Shaping a minibinder for a Smittium SAM domain protein

The target is a SAM domain-containing protein from the fungus Smittium, and the stretch used here may be just one domain of it. Its binding site is a largely helical surface mixing greasy and charged side chains.

Target sequence: MTSENQIVKQTPQNELSSQPSIQQSYSKDPKSWTVDEVCAWVSSFPYLADLVPIFKSHSLDGHVLINYISNAVLREELGILAFGKRVRFLEALEALKWSIEMSSRCKSHPFLPTTPSSSHITN

Starting minibinder, 84 residues: SRRQRLRRVLRQLLRLLRQAPRRVRRALRRGIQQIERIIQRALRQGGEQEALRQVEQVMIQMFLQHPQFLKLGKRMSRIIDQAD

Backbone model:
């Protein structure tokens, strides 16, 4: 198990392969998340977990999350009247958008779709 | 230099760990310890460019879980992504 010196340092430059359909936190771009995946992400913040039923009832998938959510939408379409709750959610959303931006920049690789540390065959 | 960037990022993250509230500190510690191991290995054995990439990935994942520190995360990303 020793000497695994950055062996996975590779640039898959051949193809812009979309990620396989493997269910993980970052197995897909967040813009492609299903409603259930959006809700799993929201649930990872205990102080936001009570928003999950609202997001389910409004079919809020990743496309809607990334492209159409604003303070006004949260208040007016989703009925989230508590300003502090909206601010905390928008902070989490901004962090998520930051991660999308970082993944698409010159980070050299598309983010790794599934990185279970495959156990290496010994040399 | 890449080594200076790695050292700066580690110092900032260790400062965050010392100053963070206790509840958040335990969760941050796991991510910061992983980053520290990546950096220490690179400073000993080379591979600083890959270490910067790995550090940024762990840091992004960590701050996704703690959005209250997003401004620090963006600052750290700017350090990592400086020309070079």
């Amino acid at each position: 198990m020793t000497s695994e010196n950055q062996i996975v340092k590779q640039t898959p430059q051949n193809e812009l392969s979309s990620q396989p359909s493997i269910q993980q936190s970052y197995s897909k771009d967040p813009k492609s998340w299903t409603v259930d995946e959006v809700c799993a992400w929201v649930s990872s913040f205990p102080y936001l977990a009570d928003l999950v039923p609202i997001f389910k009832s409004h079919s809020l998938d990743g496309h809607v999350l990334i492209n159409y959510i604003s303070n006004a939408v949260l208040r007016e379409e989703l009925g989230i009247l508590a300003f502090g709750k909206r601010v905390r959610f928008l902070e989490a959303l901004e962090a998520l958008k930051w991660s999308i931006e970082m993944s698409s920049r010159c980070k050299s690789h598309p983010f790794l779709p599934t990185t279970p540390s495959s156990s290496h065959i010994t040399n | 230099s890449r080594r200076q960037r790695l050292r700066r990022v580690l110092r900032q993250l260790l400062r965050l760990l010392r100053q963070a509230p206790r509840r958040v500190r335990r969760a941050l510690r796991r991510g910061i310890q992983q980053i520290e191991r990546i950096i220490q290995r690179a400073l000993r054995q080379g591979g600083e460019q890959e270490a910067l990439r790995q550090v940024e990935q762990v840091m992004i994942q960590m701050f996704l879980q703690h959005p209250q520190f997003l401004k620090l995360g963006k600052r750290m990303s700017r350090i990592i992504d400086q020309a070079d």

The binder's third and fourth helices lie along target residues including Glu94, Trp98, Met102 and Arg105, while the loop between them meets target Phe45. Every structure and effect on binding described here comes from computation rather than experiment. Each candidate makes two swaps in the baseline, the best binder so far.

The first candidate combines p.Leu64Glu and p.Lys74Met. Leu64 rests against target Tyr26, Ala95 and Ser99, while Lys74 forms a salt bridge with target Glu94 and leans on Trp98. Against the baseline, this variant loses heavily on predicted affinity. No reliable pose emerges, plausibly because it puts a charge into a packed spot while removing a charge pair.

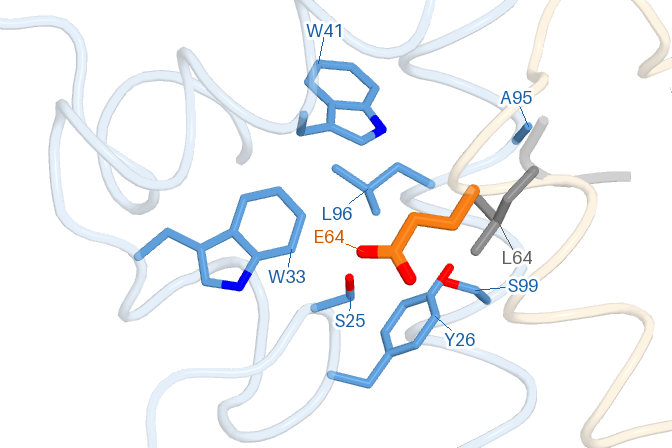
Binder p.Leu64Glu overlaid on the baseline pose near target Tyr26, Ala95 and Ser99, with the old side chain gray, the new one orange and target residues blue. Only one of the repeated predictions is pictured each time, with dashes for its possible hydrogen bonds; the text follows the consensus of the predictions, so the two can differ.

Next come p.Arg53Gln and p.Asp81Glu. Arg53 on helix 3 grazes target Ser108, and Asp81 on helix 4 pairs with target Arg105. Together, the swaps appear roughly binding-neutral in the model, so the baseline stays. Gln53 makes no lasting contact and Glu81 keeps the salt bridge, suggesting that either acid serves.

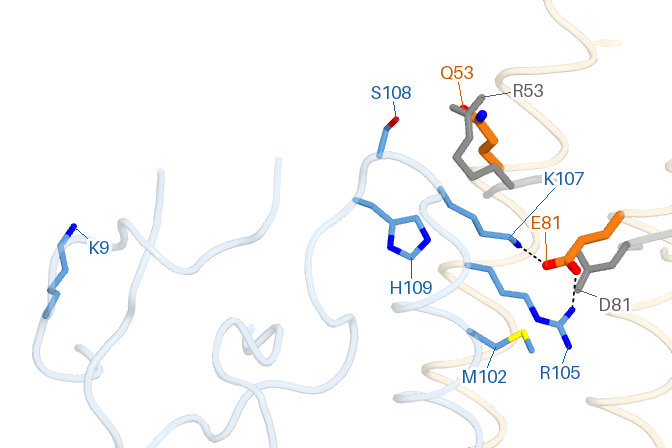
Binder p.Asp81Glu and p.Arg53Gln with target Arg105, Ser108 and His109.

With p.Leu64Tyr and p.Ser77Leu, the leucine beside target Tyr26 changes along with a helix 4 serine that brushes target Trp98 and Met102. Introduce both and you get a decline in predicted binding. The binder cannot be placed with confidence, though tyrosine may be too bulky for the leucine's space.

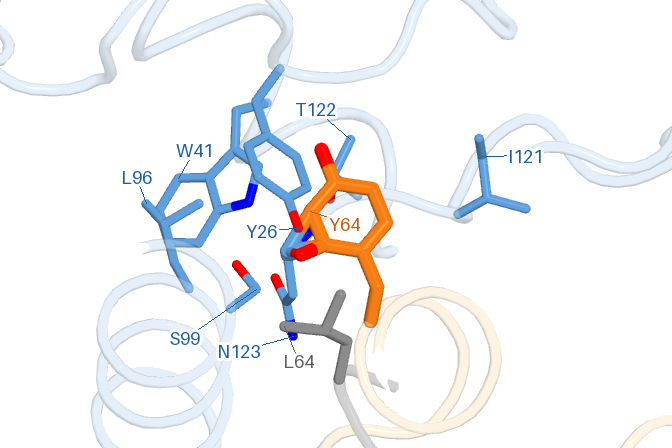
Binder p.Leu64Tyr with target Tyr26, Leu96 and Ser99.

The pair p.Glu50Gln and p.Pro67Asp alters a helix 3 glutamate with no regular partner and the loop proline, which nestles against target Phe45, Glu91 and Ala92. This variant falls far behind on predicted affinity and has no dependable pose. Asp67 is the likelier cause, since it frees the backbone and brings an acid toward target Glu91.

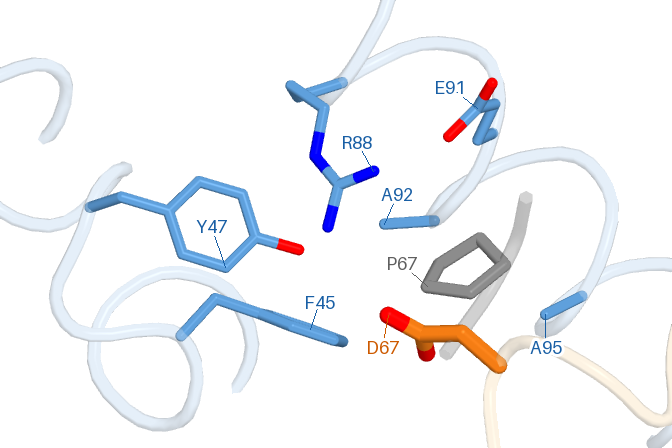
Binder p.Pro67Asp with target Phe45, Glu91 and Ala92.

Another candidate joins p.Pro67Phe, at that same loop contact, to p.Leu70Val on helix 4, where leucine lies against target Glu94, Ala95 and Trp98. Taken together, they are predicted to disfavor binding. The pose is uncertain, but phenylalanine may crowd the turn while the shorter valine falls short of its partners.

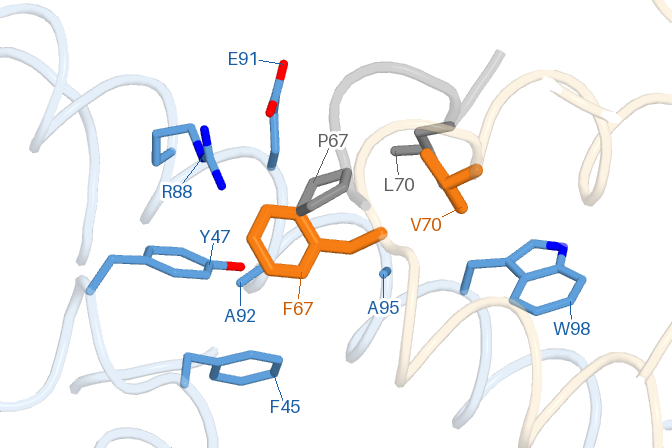
Binder p.Pro67Phe and p.Leu70Val with target Phe45, Ala95 and Trp98.

Now consider p.Gln12Arg and p.Ser77Glu. Gln12 on helix 1 has no stable target contact, and Ser77 only skims target Trp98 and Met102. Make these swaps and predicted binding improves greatly, so both enter the baseline.

Glu77 hydrogen-bonds to target Trp98, lies against Met102 and Arg105, and forms a salt bridge with that arginine. Arg12 finds no partner, so the glutamate probably drives the gain, reaching groups that serine could not. The pose also shifts: binder Met59 and Phe63 meet target Trp98 as binder Ile60 leaves it, and binder Leu64 lets go of target Tyr26 and Ala95.

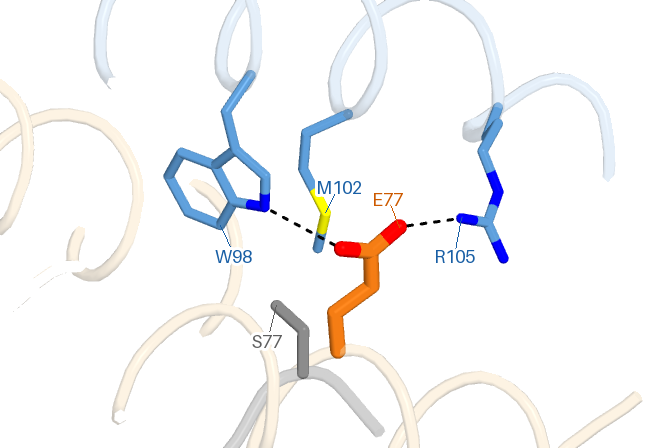
Binder p.Ser77Glu with target Trp98, Met102 and Arg105.

The swaps p.Pro67Lys and p.Gly73Leu replace the proline beside target Phe45 and a helix 4 glycine just touching target Trp98. Against the new baseline, the variant loses badly on predicted affinity, with no trustworthy pose. Lysine may loosen the turn, and leucine may need room that the tryptophan occupies.

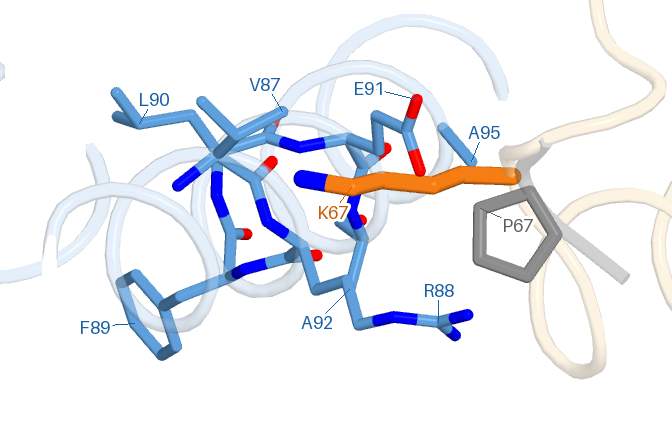
Binder p.Pro67Lys overlaid on the baseline pose near target Arg88, Glu91 and Ala92.

In p.Gln65Ala with p.Leu70Tyr, the outgoing helix 3 glutamine grazes target Phe45, and the leucine sits against target Glu94, Ala95 and Trp98. The pair appears to strongly disfavor modelled binding. No clear pose results, perhaps because a tyrosine ring cannot fit where leucine does.

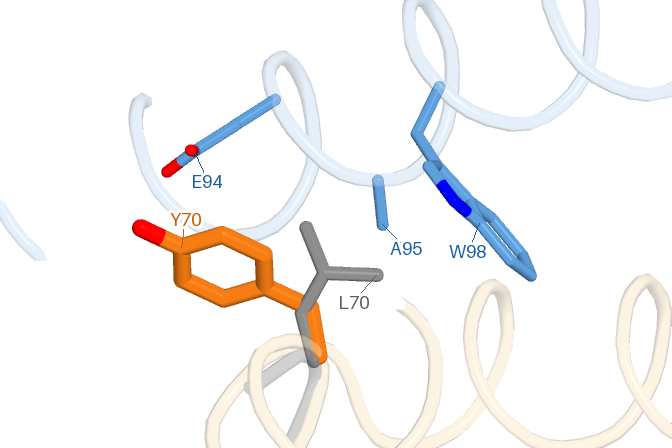
Binder p.Leu70Tyr overlaid on the baseline pose near target Glu94, Ala95 and Trp98.

Both p.Arg53Asn and p.Ile60Glu fall on helix 3, where Arg53 now touches target His109 and Ile60 meets target Met102. Introduce them and you get a steep decline in predicted binding. The model settles on no pose, and a charge facing the greasy methionine is a reasonable suspect.

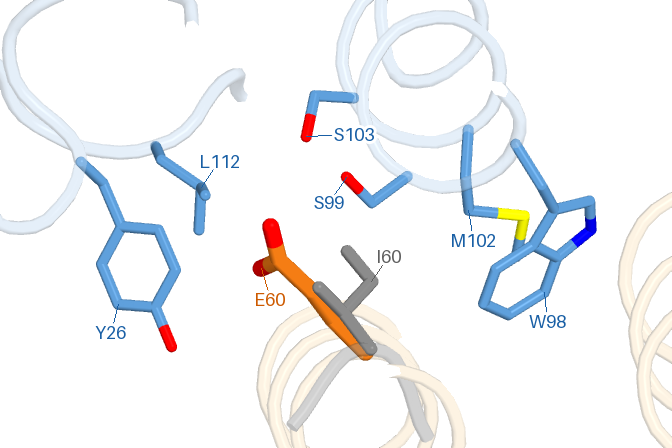
Binder p.Ile60Glu overlaid on the baseline pose near target Trp98, Ser99 and Met102.

Next, p.Met59Gln and p.Lys74Phe change two neighbors of target Trp98, the lysine also pairing with target Glu94. The variant trails the baseline by a wide margin on predicted affinity and lacks a convincing pose. Glutamine probably covers the ring less well, and phenylalanine cannot supply the salt bridge.

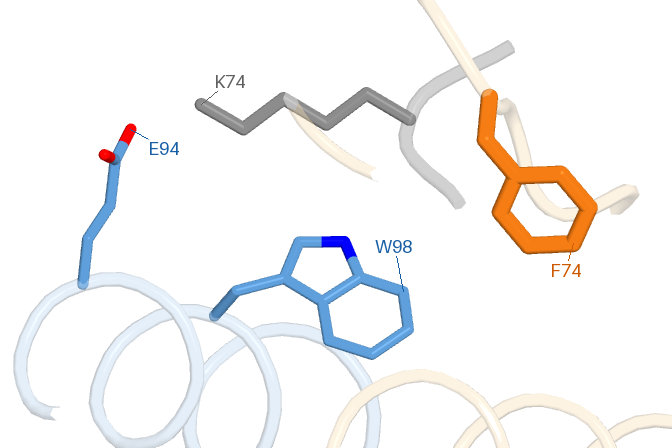
Binder p.Lys74Phe overlaid on the baseline pose near target Glu94 and Trp98.

The combination of p.Ile60Thr and p.Lys74Arg revisits the contacts with target Met102 and with target Glu94 and Trp98, respectively. Jointly, they are predicted to disfavor binding sharply. The binder adopts a different pose, with Thr60 hydrogen-bonding to target Asn71 and Arg74 brushing target Phe83. Lost hydrophobic bulk or arginine's different shape could each undermine the original fit.

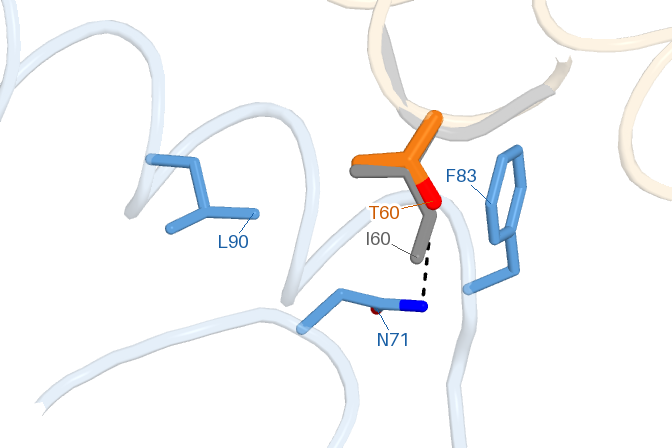
Binder p.Ile60Thr with target Asn71, Phe83 and Leu90, the old binder overlaid on the new pose.

Then come p.Ala27Leu and p.Glu56Met. Ala27 on helix 2 has no consistent target contact, while Glu56 on helix 3 lightly touches target Met102 and Cys106. Put both in and predicted binding improves, making this the baseline.

Met56 settles against target Met102, Arg105 and Cys106, and a shift in pose brings binder Pro67 onto target Ala95. A flexible, nonpolar chain plausibly suits this sulfur-containing patch better than an acid does. Leu27 still has no partner, although an indirect contribution remains possible.

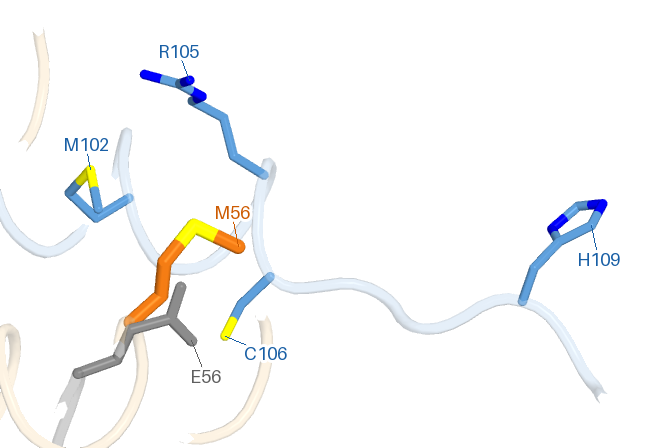
Binder p.Glu56Met with target Met102, Arg105 and Cys106.

The swaps p.Pro67Ile and p.Glu77Leu replace the proline against target Phe45, Glu91, Ala92 and Ala95, and the glutamate linking target Trp98 and Arg105. Against the baseline, the variant loses greatly on predicted affinity. In a shifted pose, Ile67 keeps the proline's partners, while Leu77 touches target Met102 and Arg105 without the hydrogen bond or salt bridge. Losing those bonds probably hurts, as may the change in loop shape.

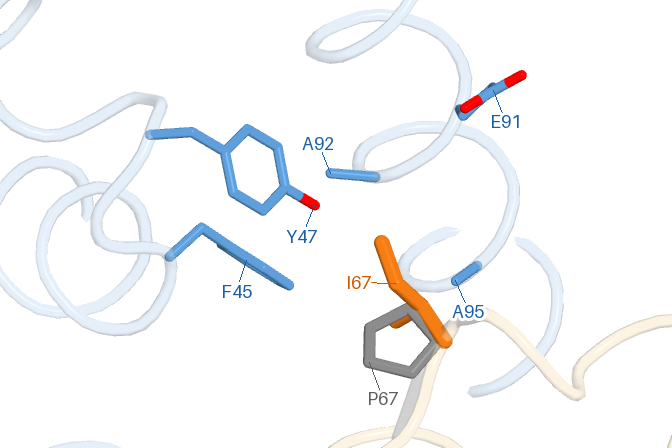
Binder p.Pro67Ile with target Phe45, Glu91 and Ala95, the old binder overlaid on the new pose.

With p.Ile60Met and p.Glu77Lys, that glutamate changes alongside the isoleucine now touching target Met102 and Ser103. As a pair, they appear to disfavor computed binding. Met60 additionally reaches target Tyr26 and Ser99, while Lys77 rests on target Trp98 and Met102 without either polar bond. Target Arg105 picks up binder Asp84 and the backbone of binder Ile80, so new contacts may partly offset the charge reversal.

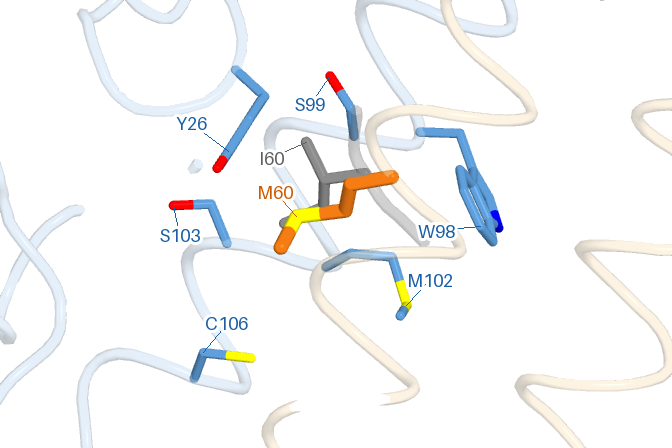
Binder p.Ile60Met with target Tyr26, Ser99, Met102 and Ser103.

Another candidate carries p.Leu64Met and p.Pro67Trp. Leu64 currently meets target Leu96 and Ser99, and Pro67 occupies the patch by target Phe45. Introduce these and you get a large drop in predicted binding. Met64 adds target Ala95, while Trp67 trades that alanine for target Tyr47 and Arg88. The contacts do not explain the loss, though proline's rigidity may matter.

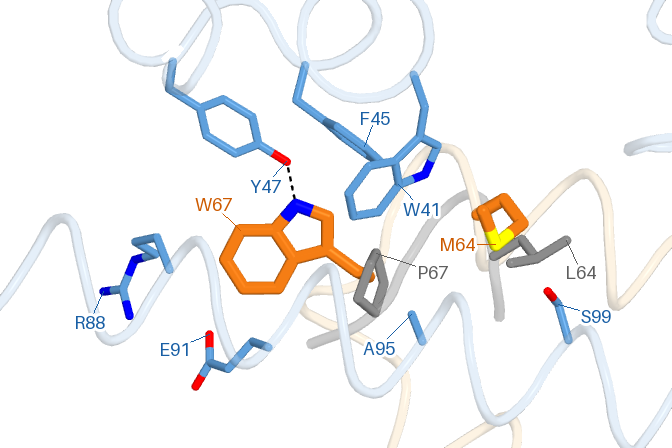
Binder p.Pro67Trp and p.Leu64Met with target Phe45, Tyr47, Arg88 and Ser99.

On helix 4, p.Leu70Phe and p.Asp81Glu alter the leucine against target Glu94, Ala95 and Trp98, and the aspartate paired with target Arg105. The variant falls far short of the baseline on predicted affinity. Both positions keep their partners, but the pose shifts and binder Pro67 loses target Ala95. Since Glu81 was tolerated earlier, the larger ring is the likelier problem.

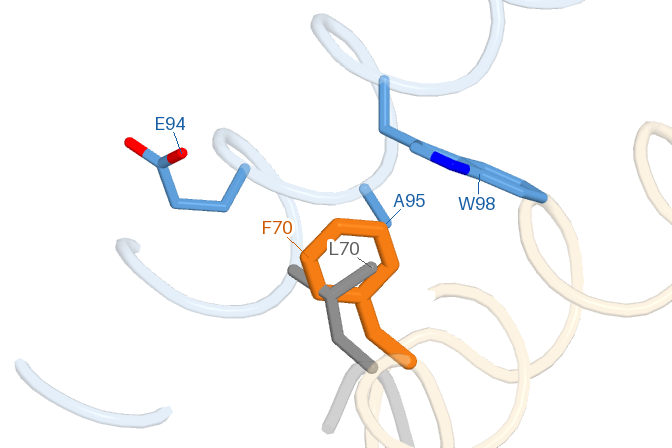
Binder p.Leu70Phe with target Glu94, Ala95 and Trp98.

The same packing site and salt bridge are at stake in p.Leu70Ile and p.Asp81Ala. Together, these appear to weaken modelled binding severely. Ile70 retains the leucine's neighbors, Ala81 loses target Arg105, and the shifted pose draws binder Pro67 off target Glu91 and Ala95. Either the missing charge or isoleucine's branching near the backbone could be responsible.

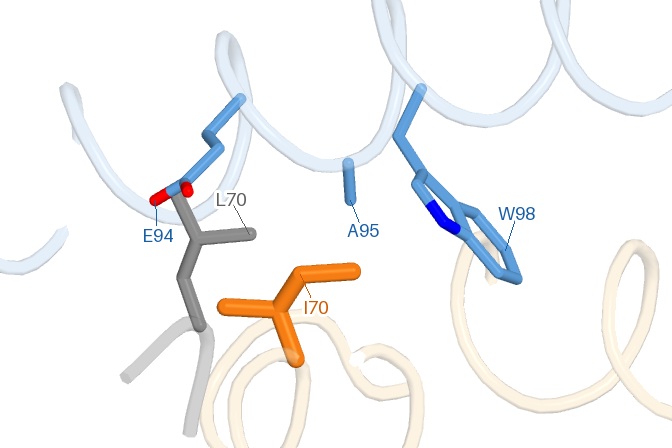
Binder p.Leu70Ile with target Glu94, Ala95 and Trp98.

The pair p.Leu64Glu and p.Pro67Leu changes the leucine against target Leu96 and Ser99 and the proline beside target Phae45. Make both swaps and predicted binding declines steeply. No reliable pose is found, plausibly reflecting a partly buried charge and a less constrained turn.

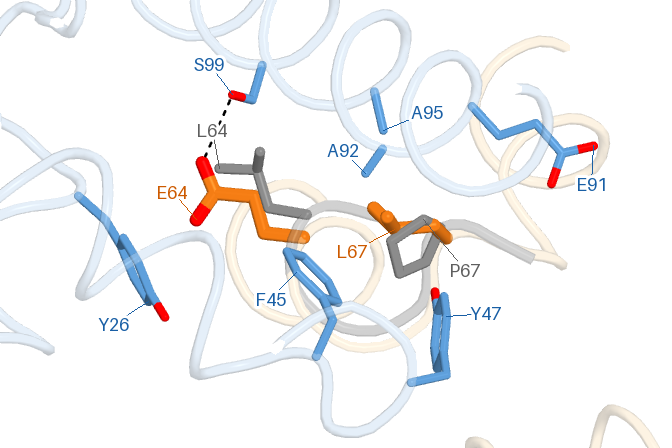
Binder p.Pro67Leu and p.Leu64Glu with target Tyr26, Phe45, Ala95 and Ser99.

The best design overall carries p.Gln12Arg, p.Ala27Leu, p.Glu56Met and p.Ser77Glu, and is predicted to bind far better than the start, with a confidently modelled interface.

Final sequence: SRRQRLRRVLRRLLRLLRQAPRRVRRLLRRGIQQIERIIQRALRQGGEQEALRQVMQVMIQMFLQHPQFLKLGKRMERIIDQAD

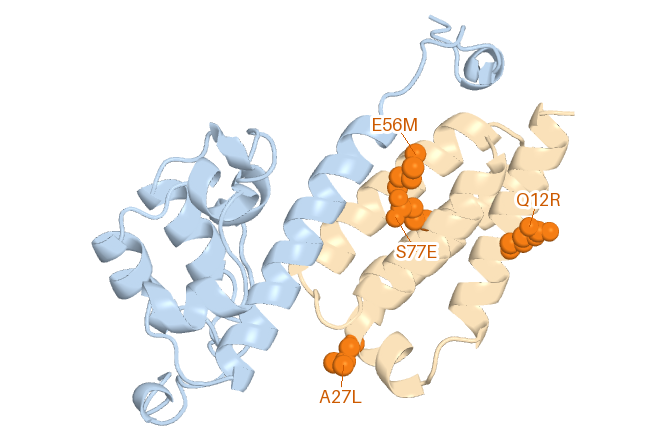
The whole final complex, with the target pale blue, the binder pale orange and side chains that differ from the start as orange spheres.

The predictions favor a binder with a nonpolar face on helix 3: Met56 and Ile60 around target Met102, Met59 and Phe63 on target Trp98, and Leu64 against target Leu96 and Ser99. On helix 4 they favor matched charges, with Lys74 facing target Glu94, Glu77 engaging both target Trp98 and Arg105, and an acid at binder position 81 sharing that arginine.

Between these, the models prefer the binder's compact Pro67 and its Leu70. Every candidate replacing either fares worse, even when the contacts survive, which suggests that shape matters as much as greasiness. The predictions also argue against acids at binder positions 60 and 64, aromatic rings at 67 and 70, and giving up the helix 4 salt bridges. Because the swaps come in pairs, each preference at a single position remains an inference.